Student: The target is a single-stranded DNA-binding protein from Prevotellaceae: MLIGNVGQEPEIKYVDQGVAVARIRLATTERGYTLQNGTQVPDHTDWHNVILWRRLAEIVEKYVHKGDKLYIEGRIRYTTYDDKQGQRRYATEIWADNMEMLSPKSENGLSSTATE

The starting design is an 88-residue minibinder: GPNVEGLTDAQTEDLVVRYPTMAMGLFEIAREMLETQDPRRVLEMVRNFVREAAGLYERAGYAAQARRSRREFAEFEREARAAIARRQ

Computed backbone of the complex, before any changes:
Amino acid sequence: MLIGNVGQEPEIKYVDQGVAVARIRLATTERGYTLQNGTQVPDHTDWHNVILWRRLAEIVEKYVHKGDKLYIEGRIRYTTYDDKQGQRRYATEIWADNMEMLSPKSENGLSSTATE
Amino acid sequence: GPNVEGLTDAQTEDLVVRYPTMAMGLFEIAREMLETQDPRRVLEMVRNFVREAAGLYERAGYAAQARRSRREFAEFEREARAAIARRQ
Repeated sequence: MLIGNVGQEPEIKYVDQGVAVARIRLATTERGYTLQNGTQVPDHTDWHNVILWRRLAEIVEKYVHKGDKLYIEGRIRYTTYDDKQGQRRYATEIWADNMEMLSPKSENGLSSTATE
Repeated sequence: GPNVEGLTDAQTEDLVVRYPTMAMGLFEIAREMLETQDPRRVLEMVRNFVREAAGLYERAGYAAQARRSRREFAEFEREARAAIARRQ
């Protein structure tokens, strides 16, 4: 399971009526800290491709935006593709089984800008 | 620069990398749909997606992936047509 922030607007595709797929780039950050001697250990961020299907994808389309904080449960899937030279390449994705919205970007939640 | 279909070259490459994952997921969903829905409709849905993906692969220079995707669809189509025959 993962908790992270959406790094860009989700990408949505409808394959058919009622068959949607969404992709989210999810950032997870391990917070840095300061050792007792004053040495700083920096933040570390990992990026995840999260794939959501059907109803989860429709929820993403309606409610999820860049910067939102999400809780994701899912499975790790390994896929391959053949590149331009015919060489086998590997990719890892997380296929979501459940998603929960934790909080929007509340610290920047001043309603000072309205865009239509 | 700007692409023919409103995508940058980088956006096109990103789609090419992602479509194999979408195909795998779609095949799984489609197999489930074959149990409860009209197999002809399910087959057409998968065919249209694979045609789109293979076209993208070819335009982007991913000829090996395009051939692979068509073979994978041909295998799925045989499976689906067998299901159609069993329901008749």

Where do they meet?

Tutor: The binder's helices lie against the target's strands, covering hydrophobic residues such as Val15, Trp53, Tyr81 and Trp95 amid many charged ones. Every structure and outcome here is computed, not measured. Each trial mutates the current lead, initially the starting design.

Student: The first trial changes binder Tyr19 to Phe. The tyrosine grazes target Lys13. Does the variant bind less well?

Tutor: Yes, less well, as predicted. Phe grazes Lys13 too, so the contacts don't explain why losing the hydroxyl matters.

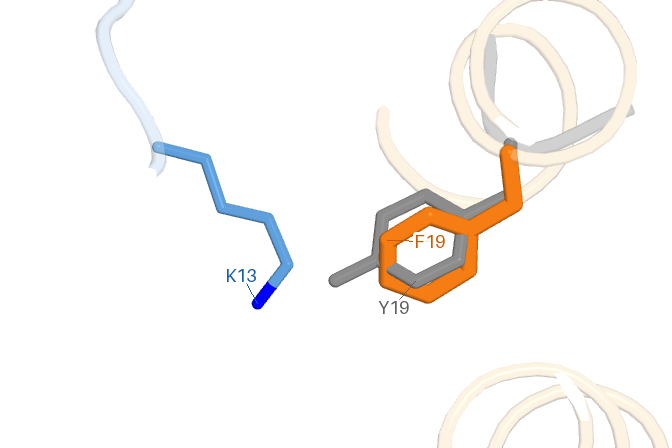
Tyr19 to Phe near target Lys13, with the old side chain gray, the new one orange and target residues blue. These views use one predicted model apiece and draw its polar contacts as dashes; a bond that most other predictions lack is treated as absent in the text.

Student: Binder Arg18 pairs with target Glu11 but lies against the like-charged Arg23. Does Arg18 to Trp weaken or strengthen binding?

Tutor: It strengthens predicted binding and joins the current lead. The indole spreads over target Glu11, Lys13, Val21 and Arg23. Broader packing and relief from repulsion probably outweigh the lost salt bridge.

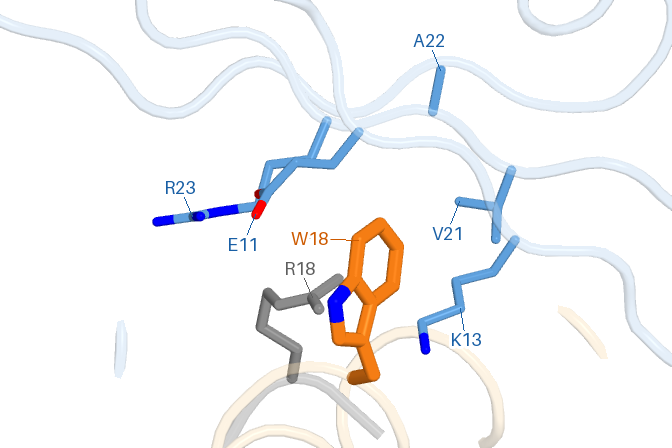
Arg18 to Trp among target Glu11, Lys13, Val21 and Arg23.

Student: Binder Val16 rests on target Tyr81. Is Val16 to Tyr an improvement?

Tutor: No, a predicted regression. The ring also meets Tyr81, apparently adding bulk without finding another partner.

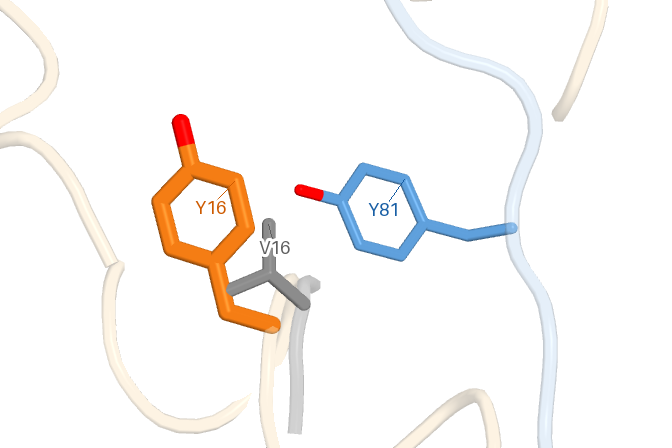
Val16 to Tyr beside target Tyr81.

Student: Binder Met45, in the second helix, lies against target Asp16 and Val19. How would you rate Met45 to Gln for affinity?

Tutor: Negative, the model suggests. Gln only brushes Asp16 and leaves Val19, which a polar amide probably suits less than methionine does.

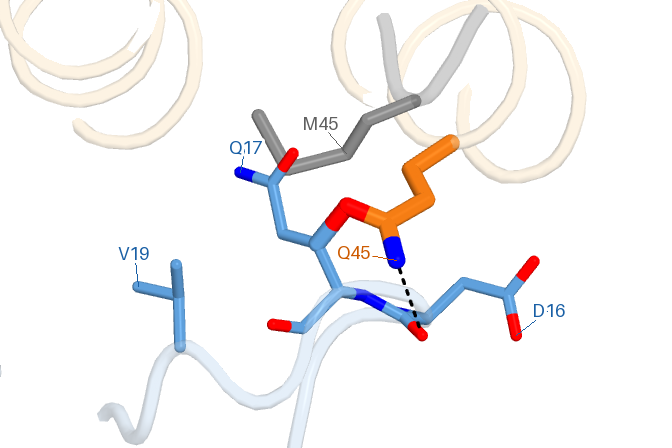
Met45 to Gln near target Asp16 and Val19.

Student: Next come Thr21 to Ile, Met22 to Gln and Arg68 to Lys. On the target, Thr21 touches Ile51 and hydrogen-bonds to Glu93, Met22 covers Lys13 and Val15, and Arg68 bonds to Thr80 and Asp82. How does this variant compare?

Tutor: It is predicted to bind more weakly. Ile packs but cannot hydrogen-bond to Glu93, Gln shifts to target Val21, and Lys holds Thr80 without the Asp82 salt bridge. Any of these could contribute.

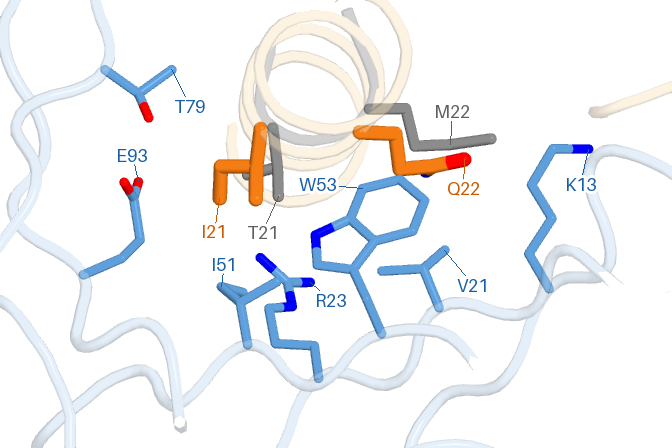
Thr21 to Ile and Met22 to Gln near target Val21, Ile51 and Glu93.

Student: Back at the binder valine touching target Tyr81, does Val16 to Leu bind less well?

Tutor: Yes, according to the prediction. Leu keeps that contact, but binder Tyr62 loses its own with Tyr81. Since Tyr also fares worse here, space may be limited.

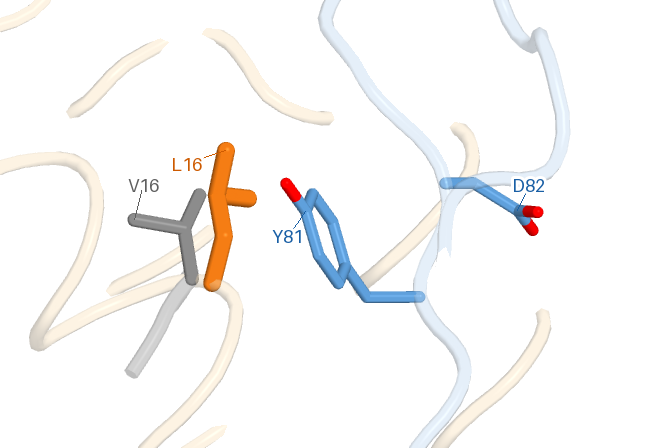
Val16 to Leu beside target Tyr81 and Asp82.

Student: Now Thr21 to Glu, Met45 to Leu and Phe49 to His. Thr21 meets target Ile51 and Glu93, Met45 meets Asp16 and Val19, and Phe49 covers Val15. Weaker or stronger?

Tutor: Far weaker, by prediction. Glu pairs with target Arg23 but sits against the like-charged Glu93. Leu trades Val19 for Val15, and His makes only glancing contact. Repulsion is a plausible cause, though these mutations can't be separated.

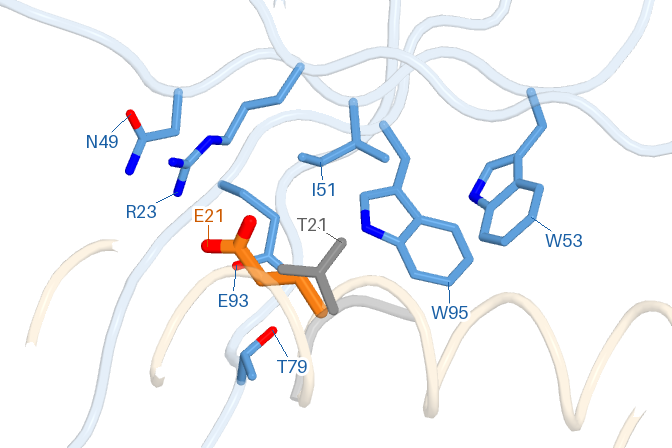
Thr21 to Glu near target Arg23, Thr79 and Glu93.

Student: Binder Met24 lies across target Arg77, Thr79 and Trp95. Does Met24 to Leu improve binding?

Tutor: No, predicted binding is neither better nor worse, so Met stays. Leu gives up Thr79 but still covers Arg77 and Trp95, which seems enough.

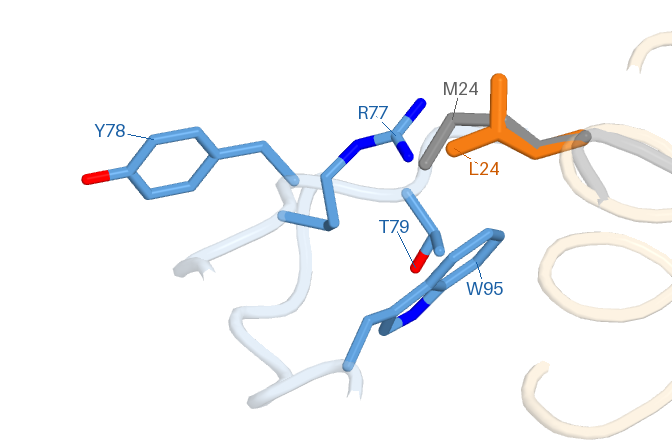
Met24 to Leu by target Arg77, Thr79 and Trp95.

Student: Rate Asp14 to Glu, Val16 to Leu and Met45 to Lys together. The old residues respectively pair with target Lys13, touch Tyr81, and cover Asp16 and Val19.

Tutor: Most likely negative for predicted affinity. Glu and Leu keep those partners, while Lys forms a salt bridge with Asp16 but leaves Val19. Val16 to Leu is unfavorable alone, so it could account for the result.

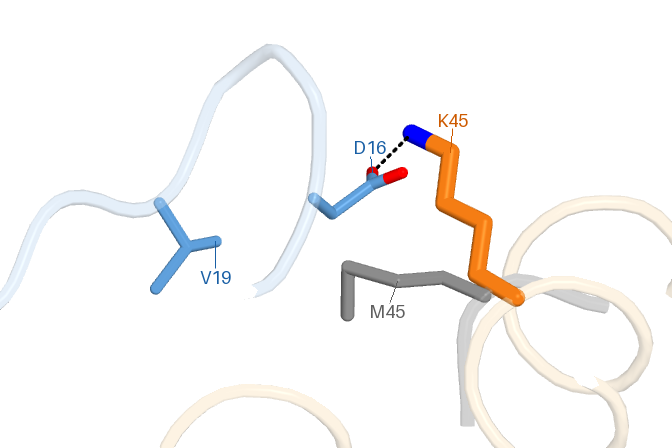
Met45 to Lys near target Asp16 and Val19.

Student: How about Asp14 to His, Met24 to Leu and Gly25 to Ser? Asp14 pairs with target Lys13, Met24 spans Arg77, Thr79 and Trp95, and Gly25 skims Trp53 and Trp95.

Tutor: Modelled binding is weaker than the current lead's. Ser hydrogen-bonds to Trp53, but His loses the salt bridge, Leu keeps only Trp95, and binder Trp18 slips off several partners. Leu alone is neutral, which casts suspicion on the other mutations or the combination.

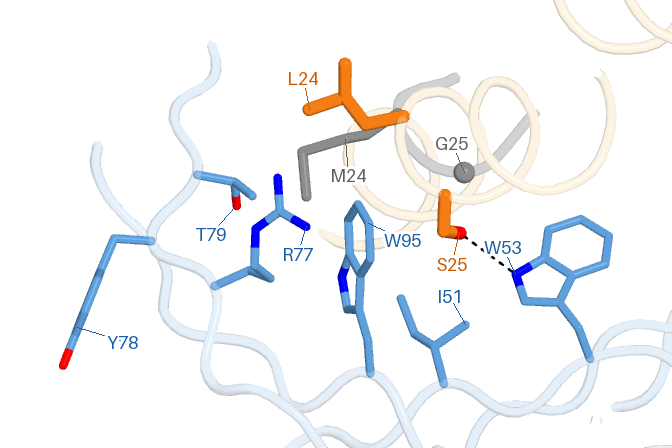
Met24 to Leu and Gly25 to Ser near target Trp53 and Trp95.

Student: Binder Phe49 sits on target Val15. Does Phe49 to Ile bind less well?

Tutor: Yes, less well in the model. Ile hardly reaches Val15, and binder Leu26 loses it too. The shorter, branched side chain may fit this spot poorly.

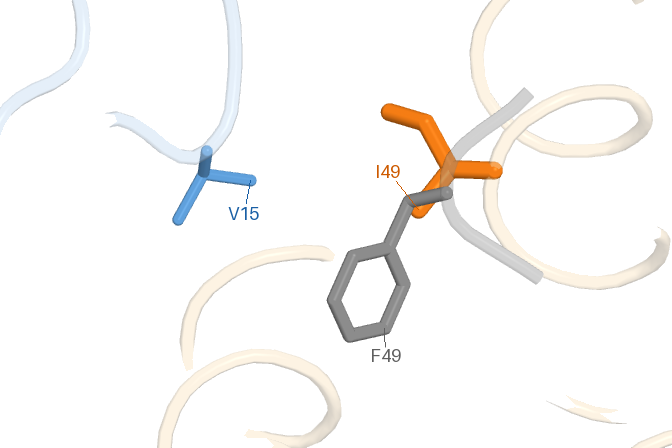
Phe49 to Ile near target Val15.

Student: Take Met24 to Glu, Ala63 to Lys and Arg68 to Lys. Met24 spans target Arg77, Thr79 and Trp95, Ala63 has no lasting contact, and Arg68 holds Thr80 and Asp82. Does binding weaken or strengthen?

Tutor: Neither; predicted binding is steady, and the current lead stands. Glu pairs with Arg77 and still touches Trp95. Binder Lys63 finds no partner, and Lys68 keeps Thr80 but loses Asp82. Gains and losses may cancel.

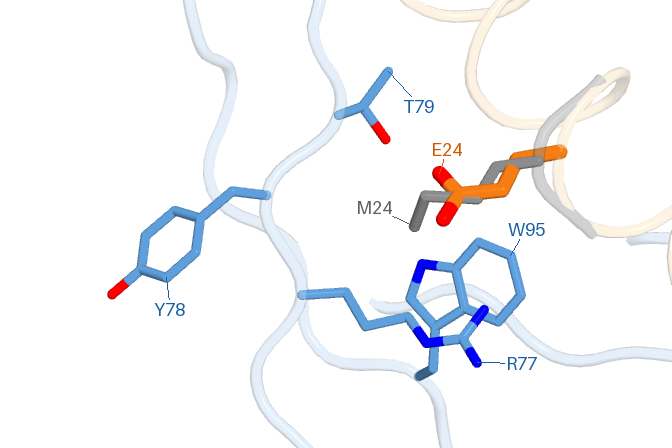
Met24 to Glu by target Arg77 and Trp95.

Student: Binder Tyr62, in a loop, nestles against target Tyr81, Asp83 and Lys84. Is Tyr62 to Gln an improvement?

Tutor: No, a large predicted regression. Gln hydrogen-bonds to the target's Asp82 backbone but loses the ring's packing, and binder Arg68 loses its bonds to Thr80 and Asp82. The ring probably steadies this whole region.

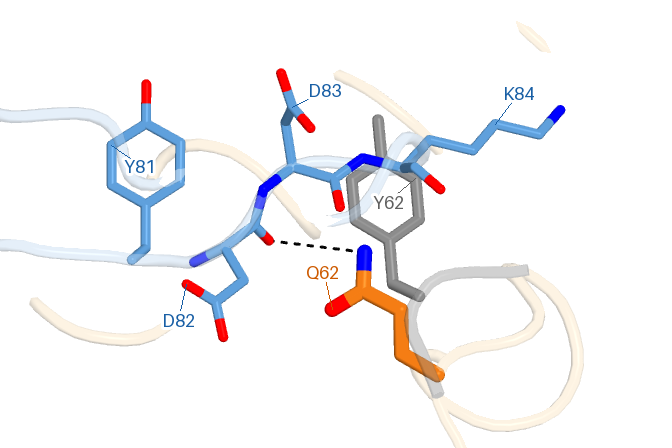
Tyr62 to Gln near target Tyr81, Asp82, Asp83 and Lys84.

Student: Binder Gln65, in the third helix, touches target Tyr81 and Asp82, hydrogen-bonding to the latter's backbone. How does Gln65 to His rate?

Tutor: Strongly negative for expected affinity. His touches both but loses the hydrogen bond, perhaps because a rigid ring cannot reach as the flexible amide does.

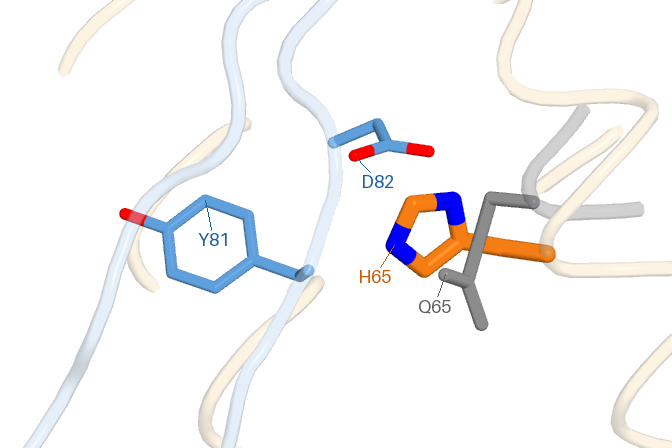
Gln65 to His beside target Tyr81 and Asp82.

Student: Binder Glu5, in a loop, just brushes target Lys84. How does Glu5 to Gly compare?

Tutor: It is predicted to bind much as the current lead does, and isn't kept. Gly makes no lasting contact, so that brush probably contributes little.

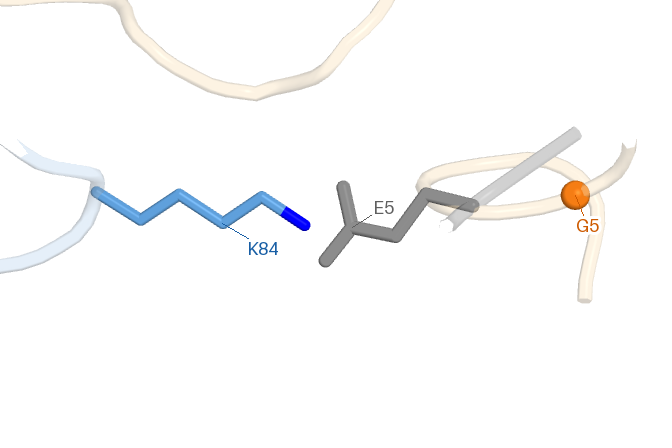
Glu5 to Gly near target Lys84.

Student: Now Val4 to Leu, Met22 to Ile and Ala30 to Gly. Only Met22 steadily touches the target, at Lys13 and Val15. Does this variant bind less well?

Tutor: No, it is predicted to bind better, and all three mutations carry forward. Ile contacts target Val15, Val21 and Trp53, while the other two stay clear. Filling that hydrophobic patch is an attractive explanation, but no variant isolates it.

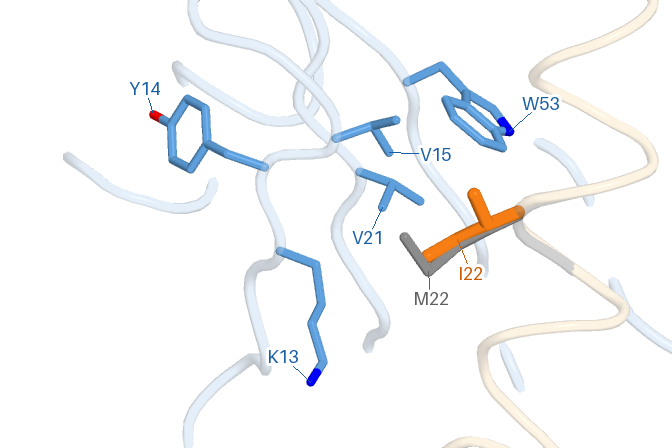
Met22 to Ile among target Val15, Val21 and Trp53.

Student: Binder Pro20, within the first helix, leans on target Tyr81. Does Pro20 to Ala weaken or strengthen binding?

Tutor: It strengthens computed binding and enters the current lead. Ala only skims target Thr79 to Tyr81, but binder Glu13 now touches and hydrogen-bonds to Tyr81. Proline lacks the backbone NH that helices use for hydrogen bonding, so replacing it may let this helix settle.

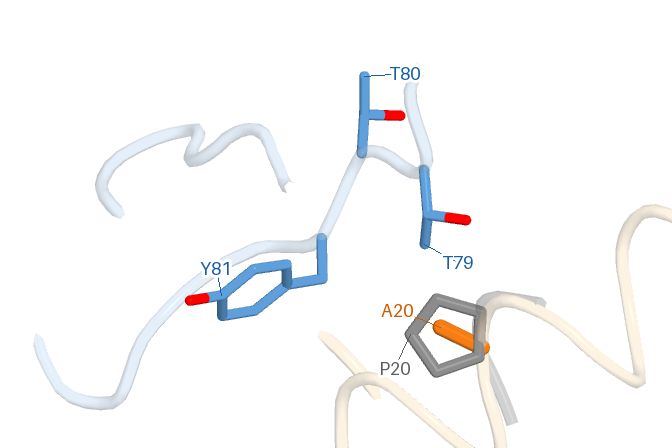
Pro20 to Ala near target Thr79, Thr80 and Tyr81.

Student: Binder Phe49 now covers target Lys13 and Val15. Is Phe49 to Gln an improvement?

Tutor: No, predicted binding is about the same, so Phe stays. Gln still lies against Val15, unlike Ile or His earlier. Reach may matter more than aromaticity, although the surrounding design has changed too.

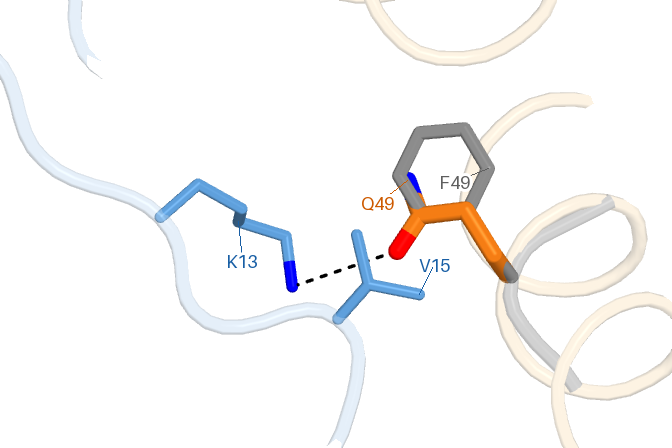
Phe49 to Gln near target Lys13 and Val15.

Student: Which design is best overall?

Tutor: The one carrying Val4 to Leu, Arg18 to Trp, Pro20 to Ala, Met22 to Ile and Ala30 to Gly, predicted to bind far better than the start: GPNLEGLTDAQTEDLVVWYATIAMGLFEIGREMLETQDPRRVLEMVRNFVREAAGLYERAGYAAQARRSRREFAEFEREARAAIARRQ

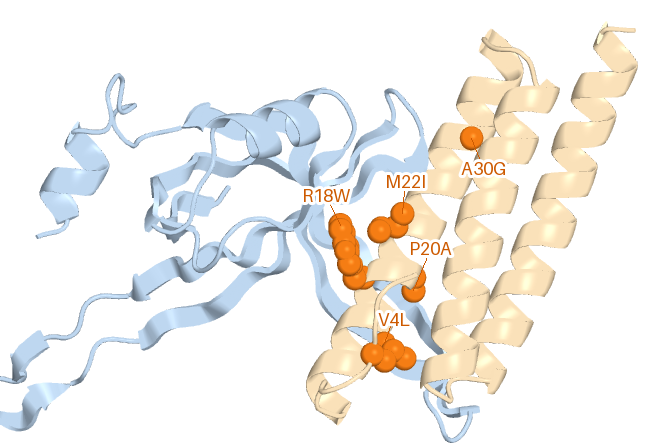
The final complex, with the target pale blue, the binder pale orange and side chains differing from the start as orange spheres.

Student: What does this target want from a binder?

Tutor: Most clearly, the predictions favor an aromatic ring at binder position 62 against target Tyr81, and Gln at 65 bonding to the target's Asp82 backbone. They also favor binder Trp18 over target Val21 and Arg23, Ala rather than Pro at 20, and Met45 reaching target Val19. Less certainly, they favor binder Thr21 bonding to target Glu93 and a hydrophobic residue at 22 near target Val21.

Binder positions 5 and 24 look tolerant, and 49 accepts Phe or Gln against target Val15. The predictions argue against enlarging binder Val16, removing the Tyr19 hydroxyl or putting Ile at 49, and more tentatively against placing a side chain beside a like charge on the target.